Researcher: The target is a sulfhydryl oxidase from Fungi incertae sedis.

Target sequence: MPAPDHSSTSSSSPSPTEASSTPLPPGMVLGPDGKPCRTCTDWKSWSKIGKSGGSKAKKDSKDSTSTGGGAAGAGAGASTTAAAVGSASVSGSGPSTSFDYEKECPPDKETLGRATWTFLHTMAAYYPDKPSTMEQSTMKSLLTSFSQFYPCGHCAEHLREEMKVDPPKVESRKELSWWMCGMHNKVNAMLGKDLFDCNKVDERWRDGPSDGRCD

Starting minibinder: GPSRSGSPRPRRALANFERKVAIAETGDSPEARRARFDARIIYDYLIDELRDPDSRELLRRLLAAKARLDQ

Predicted structure:
């Protein structure tokens, strides 16, 4: 589900920690384009913490380019008078308390929706270009199971009904990415939001703008 | 901020809701049942979004159409 956009530190995640010899920060791996990628940590390499020597290419380093989103307006800690009070006296100035609702409170459906679309789009953008039959079957099962357990009853039911009419296109990364964007735009249209240009899914979710501003 | 107002999005969503309610009222065809499901989703988002005082007119329209949906 689309969700209100907010929050995010205005850019700087903590600086990566220096690795001993290879410049890759901890928790980052090379993306399919050879660049460091914060979102591409290959779960299979967890048992090999500290990958030595940034092996290149062709290895099984899976990657995605971190897509912007980090330069958002920042001070998402906009004050929330209703929930922040606790026993603290309010000083009354400044837009916020030290209480961080995004980190300390359960997500509402808008926050969950935004994170969910980010995950689904990113997953589609890194799906194989030529998936095996098993990978295709597995992706269909993943999306089917997701539609059963997403914790918004009407939203999940709607997704199941949409998938009956317009089943996931799992034959290639391009088709899955296109299908995902189309599903998201059906929700956007229903909620009166602007539509995303589905020709730009790779730019938005994997590669970043061609001018390299997100590198 | 955007009042009722500076952003056209809540108005577009409300128009969509009212359209879906009109379709849902036509009976129990597959199309009407689909419109009823869509309307419930739109309602859930709009009812939370239209809580501020500047949204009073849109909220009134939302609730009037919701009453039709619930019949």
């Amino acid at each position: 589900m689309p969700a209100p956009d907010h929050s995010s530190t205005s850019s700087s995640s903590p600086s990566p920690t220096e690795a001993s010899s290879t410049p890759l920060p901890p928790g980052m791996v090379l993306g399919p384009d050879g660049k460091p990628c914060r979102t591409c940590t290959d779960w299979k390499s967890w048992s090999k913490i500290g990958k030595s020597g940034g092996s290149k290419a062709k290895k099984d380093s899976k990657d995605s380019t971190s897509t912007g989103g980090g330069a958002a307006g920042a001070g998402a800690g906009a004050s929330t008078t209703a929930a922040a009070v606790g026993s603290a006296s309010v000083s009354g100035s400044g837009p916020s308390t030290s209480f961080d609702y995004e980190k300390e409170c359960p997500p509402d459906k808008e926050t969950l929706g935004r994170a969910t679309w980010t995950f689904l789009h990113t997953m589609a953008a890194y799906y194989p270009d030529k998936p095996s039959t098993m990978e295709q079957s597995t992706m269909k099962s993943l999306l089917t199971s997701f539609s059963q357990f997403y914790p918004c009853g009407h939203c999940a039911e709607h997704l199941r009904e949409e998938m009956k009419v317009d089943p996931p296109k799992v034959e290639s990364r391009k088709e899955l990415s296109w299908w995902m964007c189309g599903m998201h735009n059906k929700v956007n249209a229903m909620l009166g939001k602007d539509l995303f240009d589905c020709n730009k899914v790779d730019e938005r979710w994997r590669d970043g703008p061609s001018d390299g501003r997100c590198d | 901020g955007p009042s009722r107002s500076g952003s056209p999005r809540p108005r577009r969503a409300l128009a969509n809701f009212e359209r879906k309610v009109a379709i849902a009222e036509t009976g129990d065809s597959p199309e009407a049942r689909r419109a009823r499901f869509d309307a419930r989703i739109i309602y859930d988002y709009l009812i939370d979004e239209l809580r501020d005082p500047d949204s009073r007119e849109l909220l009134r329209r939302l609730l009037a159409a919701k009453a039709r949906l619930d019949q």

Modeller: Every structure and binding effect here is computed by prediction, not measured.

Researcher: What do A13K and N16Y do to the starting binder?

Modeller: They bring a large predicted loss. Originally, A13 rests against target L191, and N16 hydrogen-bonds to the backbone of target A189 and M190. The variant has no reliable placement, perhaps because bulkier side chains crowd this close approach.

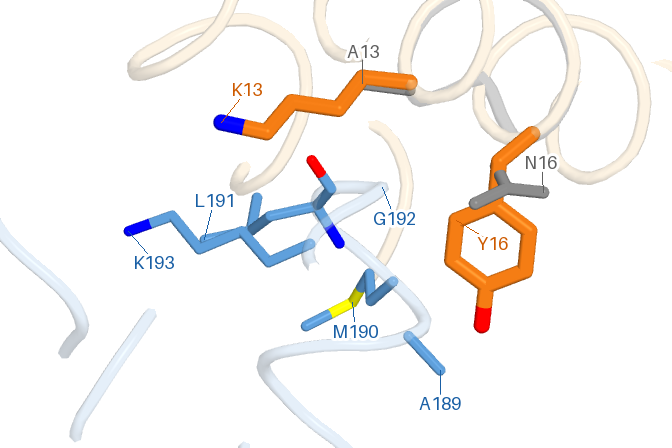
A13K and N16Y overlaid on the earlier pose near target A189–K193, with old side chains gray, new ones orange and target residues blue. In every panel, a dashed line is a polar contact in that particular model; the discussion ignores those that don't recur across predictions.

Researcher: And A13G with F37Y?

Modeller: This design underperforms badly in silico, with no dependable pose. Glycine removes the methyl group touching target L191 and may loosen the first helix. Tyrosine adds a hydroxyl to the second-helix ring that lies against target E157. Either could be responsible.

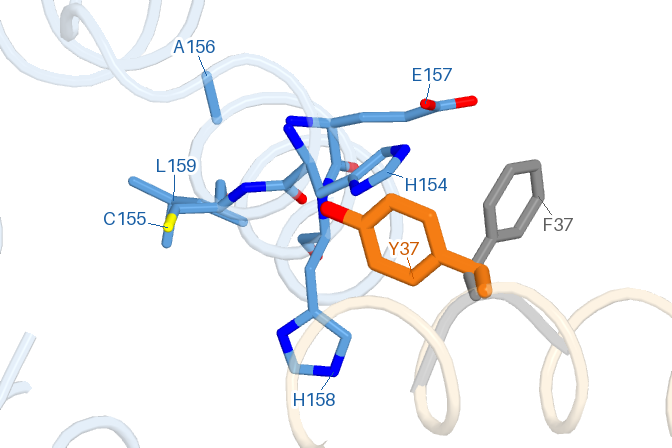
F37Y overlaid on the earlier pose beside target H154–L159.

Researcher: What about R12K and N16Q?

Modeller: The pair is predicted to be very harmful. Binder R12 normally hydrogen-bonds to target G192's backbone and forms a salt bridge with D194. Both substitutions preserve chemical class, yet the docking becomes uncertain, suggesting that reach and geometry matter along this stretch of target backbone.

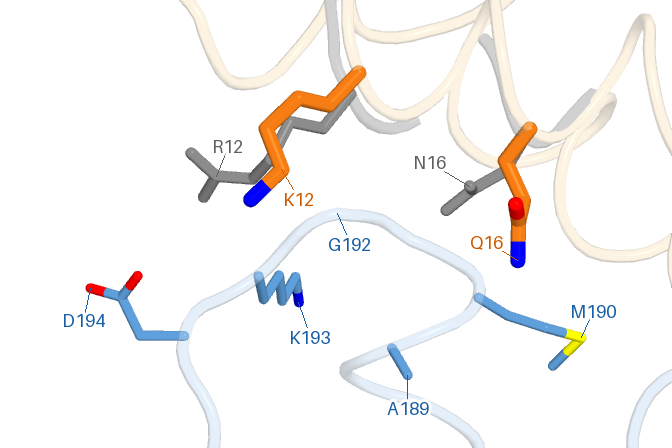
R12K and N16Q near target A189, M190, G192 and D194.

Researcher: How do A13F and R40V fare?

Modeller: The predicted loss is large, and no trustworthy pose emerges. Phenylalanine may not fit where alanine meets target L191, while valine shortens the side chain lying against target H154. The starting design remains the current lead.

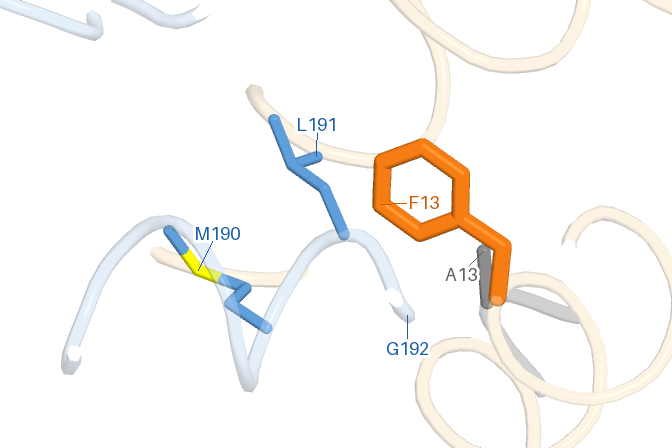
A13F overlaid on the earlier pose beside target M190–G192.

Researcher: What happens with D44A and K66R?

Modeller: That design outperforms the start in silico and becomes the current lead. Binder D44 contacts target K109, including through a backbone hydrogen bond; in the shifted pose, A44 sits against target H154 instead. Binder Y45 also reaches H154, and R40 gains a salt bridge to target E157. A small, uncharged residue may let the helix settle there. Position 66 has no stable contact either way, though its contribution cannot be excluded.

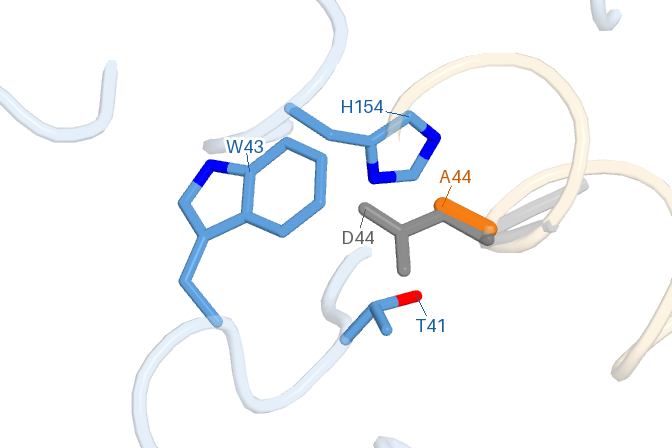
D44A near target T41, W43 and H154, with the old binder overlaid on the new pose.

Researcher: And adding I42L and Y43F?

Modeller: They give a predicted gain, so both join the current lead. Leucine keeps isoleucine's nonpolar contact with target M190, while position 43 goes from grazing target P26 to grazing G27. Binder I41 actually loses M190 as the pose adjusts, so the contacts offer no clear explanation.

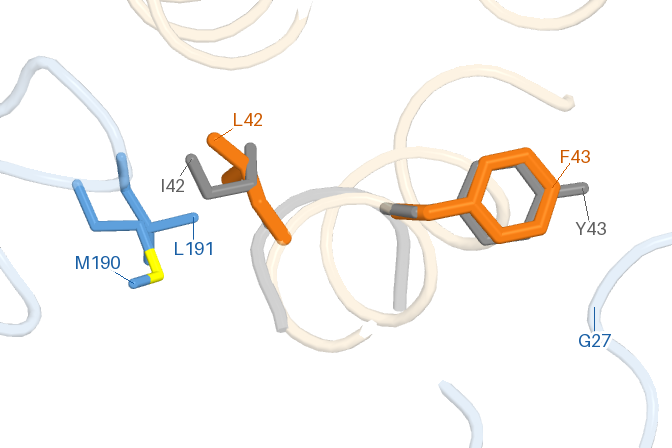
I42L and Y43F with target G27, M190 and L191.

Researcher: What comes of F37W with R40K?

Modeller: A large predicted loss. In the current lead, F37 spans target E157, H158 and E161, but tryptophan touches only E157. Lysine keeps the positive charge without keeping arginine's salt bridge to E157. Binder D38 also slips off target M190.

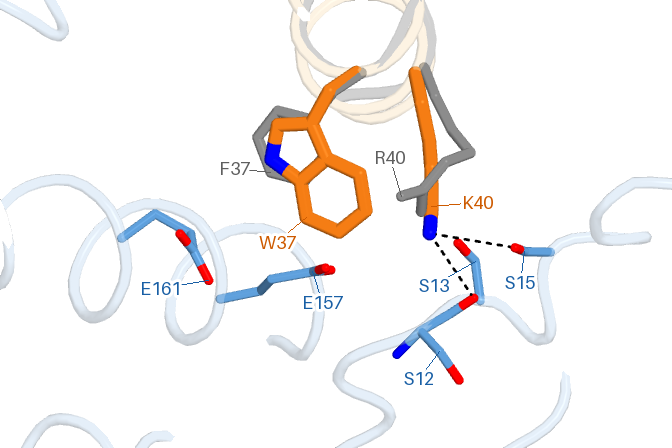
F37W and R40K with target S12, S13, S15, E157 and E161.

Researcher: How about R12Y and L63M?

Modeller: These are predicted to be very harmful. Tyrosine still lies against target G192 but lacks arginine's backbone hydrogen bond. Binder R9 switches its bond from target L191 to G192, and N16 loses its bond to A189, so disruption of this network is a plausible cause. In the third helix, position 63 loses only a faint touch on target P26.

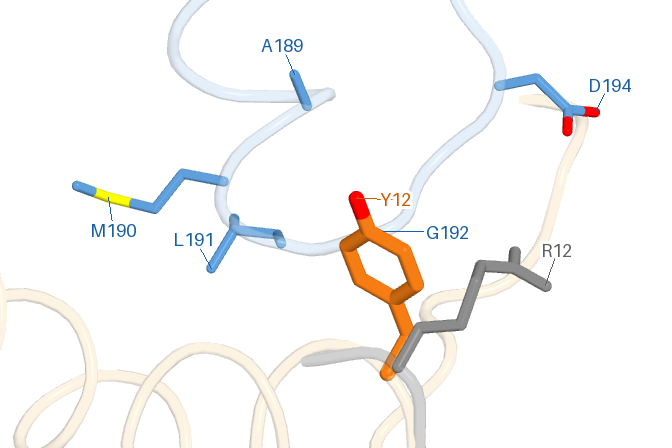
R12Y beside target A189–G192 and D194.

Researcher: What if F37Y is paired with R40F?

Modeller: The design falls far below the current lead in silico. Tyrosine retains only target E161 from phenylalanine's contacts. F40 cannot form the E157 salt bridge and merely brushes target D5 and H6. Binder I41 also trades target H154 for M190.

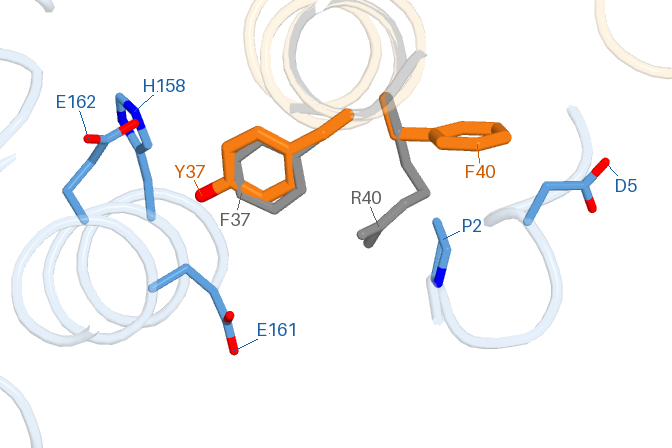
F37Y and R40F with target P2, D5, H158, E161 and E162.

Researcher: And F37R with R40L?

Modeller: That is a predicted loss, though a less severe one. R37 forms a salt bridge with target E161, which may partly compensate for leaving E157 and H158. Leucine finds no lasting partner in place of the E157 salt bridge, and binder I41 loses target H154.

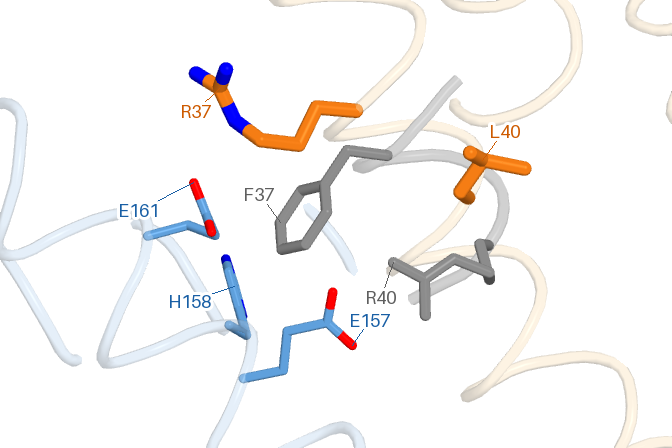
F37R and R40L beside target E157, H158 and E161.

Researcher: What do A13R and D48N do?

Modeller: They underperform severely in silico, leaving the pose unresolved. In the current lead, D48 touches target T41, hydrogen-bonds to D42's backbone and forms a salt bridge with K109. Asparagine removes the repulsion from D42 but also the charge that attracts K109. Arginine may separately crowd target L191.

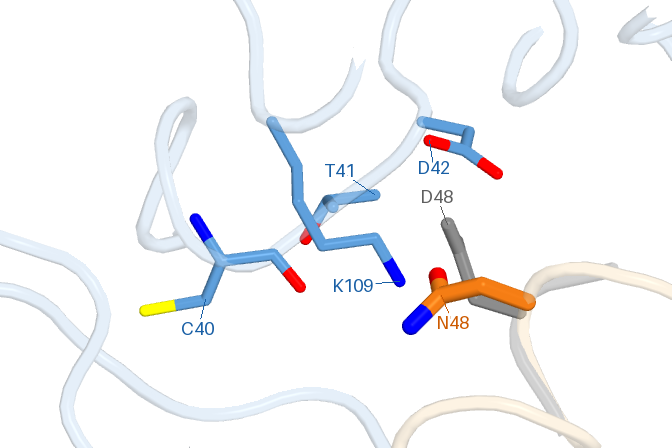
D48N overlaid on the earlier pose near target C40–D42 and K109.

Researcher: How do L42M and D48S compare?

Modeller: The result is a large predicted loss. Methionine preserves the contact with target M190. Serine replaces the K109 salt bridge with a hydrogen bond and leaves target T41 and D42, so the missing charge may matter. Binder N16 also loses its bond to M190, and I41 moves from H154 to M190.

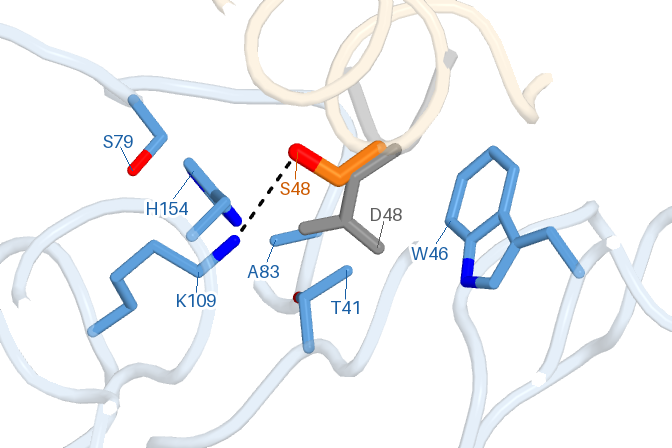
D48S with target T41, W46, S79, A83, K109 and H154.

Researcher: What about R34M and D48L?

Modeller: Together they are predicted to be very harmful, and the binder has no convincing placement. Nonpolar side chains replace the binder's partners in two salt bridges, R34 to target E162 and D48 to target K109. Their separate costs are unknown.

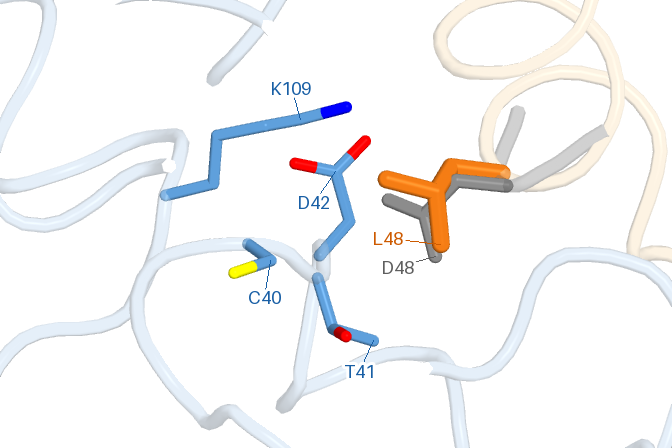
D48L overlaid on the earlier pose near target C40–D42 and K109.

Researcher: And F37M with R40K?

Modeller: This design underperforms in silico and adopts a different pose. Flexible methionine keeps target H158 and E161 but loses E157. Lysine lies against target W43 and H154 instead of pairing with E157. Those contacts may explain why the loss is smaller than with F37W and R40K.

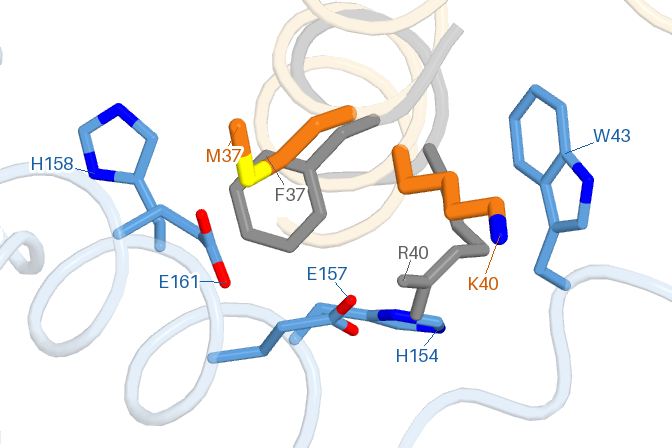
F37M and R40K with target W43, H154, E157, H158 and E161.

Researcher: What is the effect of P2S and K20Y?

Modeller: They are predicted to be helpful, and the current lead takes both. Binder K20 has no consistent partner, whereas tyrosine lies against target M190, a pairing that suits an aromatic ring and methionine's sulfur-containing chain. Binder I41 regains M190 too, although R51 loses a bond to target P26's backbone. Position 2 stays free of stable contacts, making Y20 the likelier contributor, but neither is tested alone.

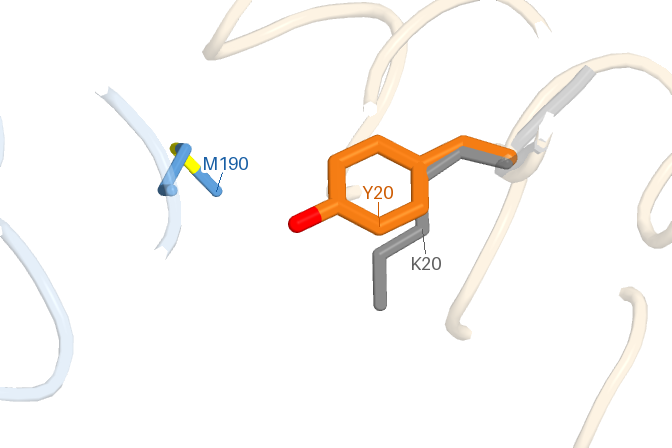
K20Y beside target M190.

Researcher: How do R51D and L63E fare?

Modeller: They produce a large predicted loss. R51, in a binder loop, lies against target S45 and W46; the shorter, acidic aspartate holds neither. Position 63 has no stable contact before or after, though glutamate could disturb the binder's fold. Binder R9 loses its bond to target L191, and a regained salt bridge from R12 to target D194 does not rescue the design.

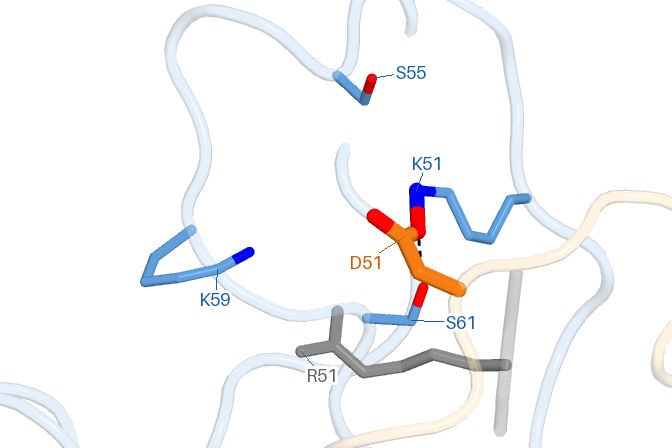
R51D with target K51, S55, K59 and S61.

Researcher: And I41S with D54E?

Modeller: The pair underperforms heavily in silico, with no credible pose. Binder I41 spans target H154, H158 and M190, a surface that small, polar serine would cover poorly. That seems the likelier cause, since binder D54 is a loop residue without a regular target partner.

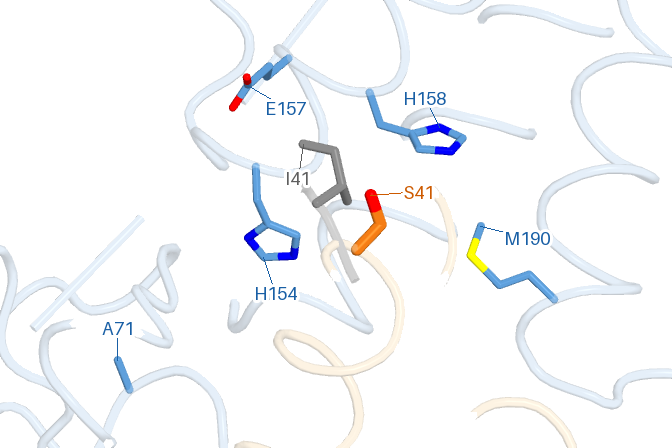
I41S near target A71, H154, E157, H158 and M190.

Researcher: Which design is best overall?

Modeller: The one carrying P2S, K20Y, I42L, Y43F, D44A and K66R. It far outperforms the start in silico, with a confidently predicted interface.

Final sequence: GSSRSGSPRPRRALANFERYVAIAETGDSPEARRARFDARILFAYLIDELRDPDSRELLRRLLAARARLDQ

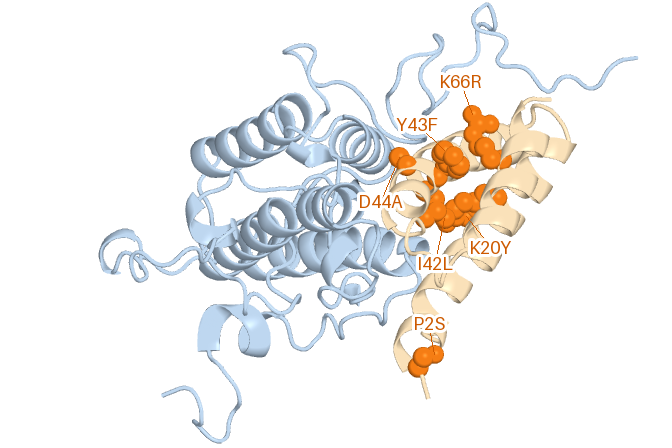
The final complex, with the target pale blue, the binder pale orange and side chains that differ from the start as orange spheres.

Researcher: What does this target want from a binder?

Modeller: The predictions favor two helices meeting around target M190 and L191. On the first, R9, R12 and N16 hydrogen-bond to the target backbone from A189 to G192, with small A13 against L191 and aromatic Y20 against M190.

On the second, they favor nonpolar coverage: F37 across target E157, H158 and E161, I41 across H154, H158 and M190, L42 on M190, and A44 and Y45 on H154. Complementary charges flank this patch, with binder R34 pairing with target E162, R40 with E157 and D48 with K109. Binder D48 and R51 also meet target W46.

They disfavor replacing A13, altering the backbone-bonding residues, exchanging F37 and R40, shrinking I41, neutralizing D48 or reversing R51's charge. Because substitutions come in pairs, these single-position preferences remain inferences.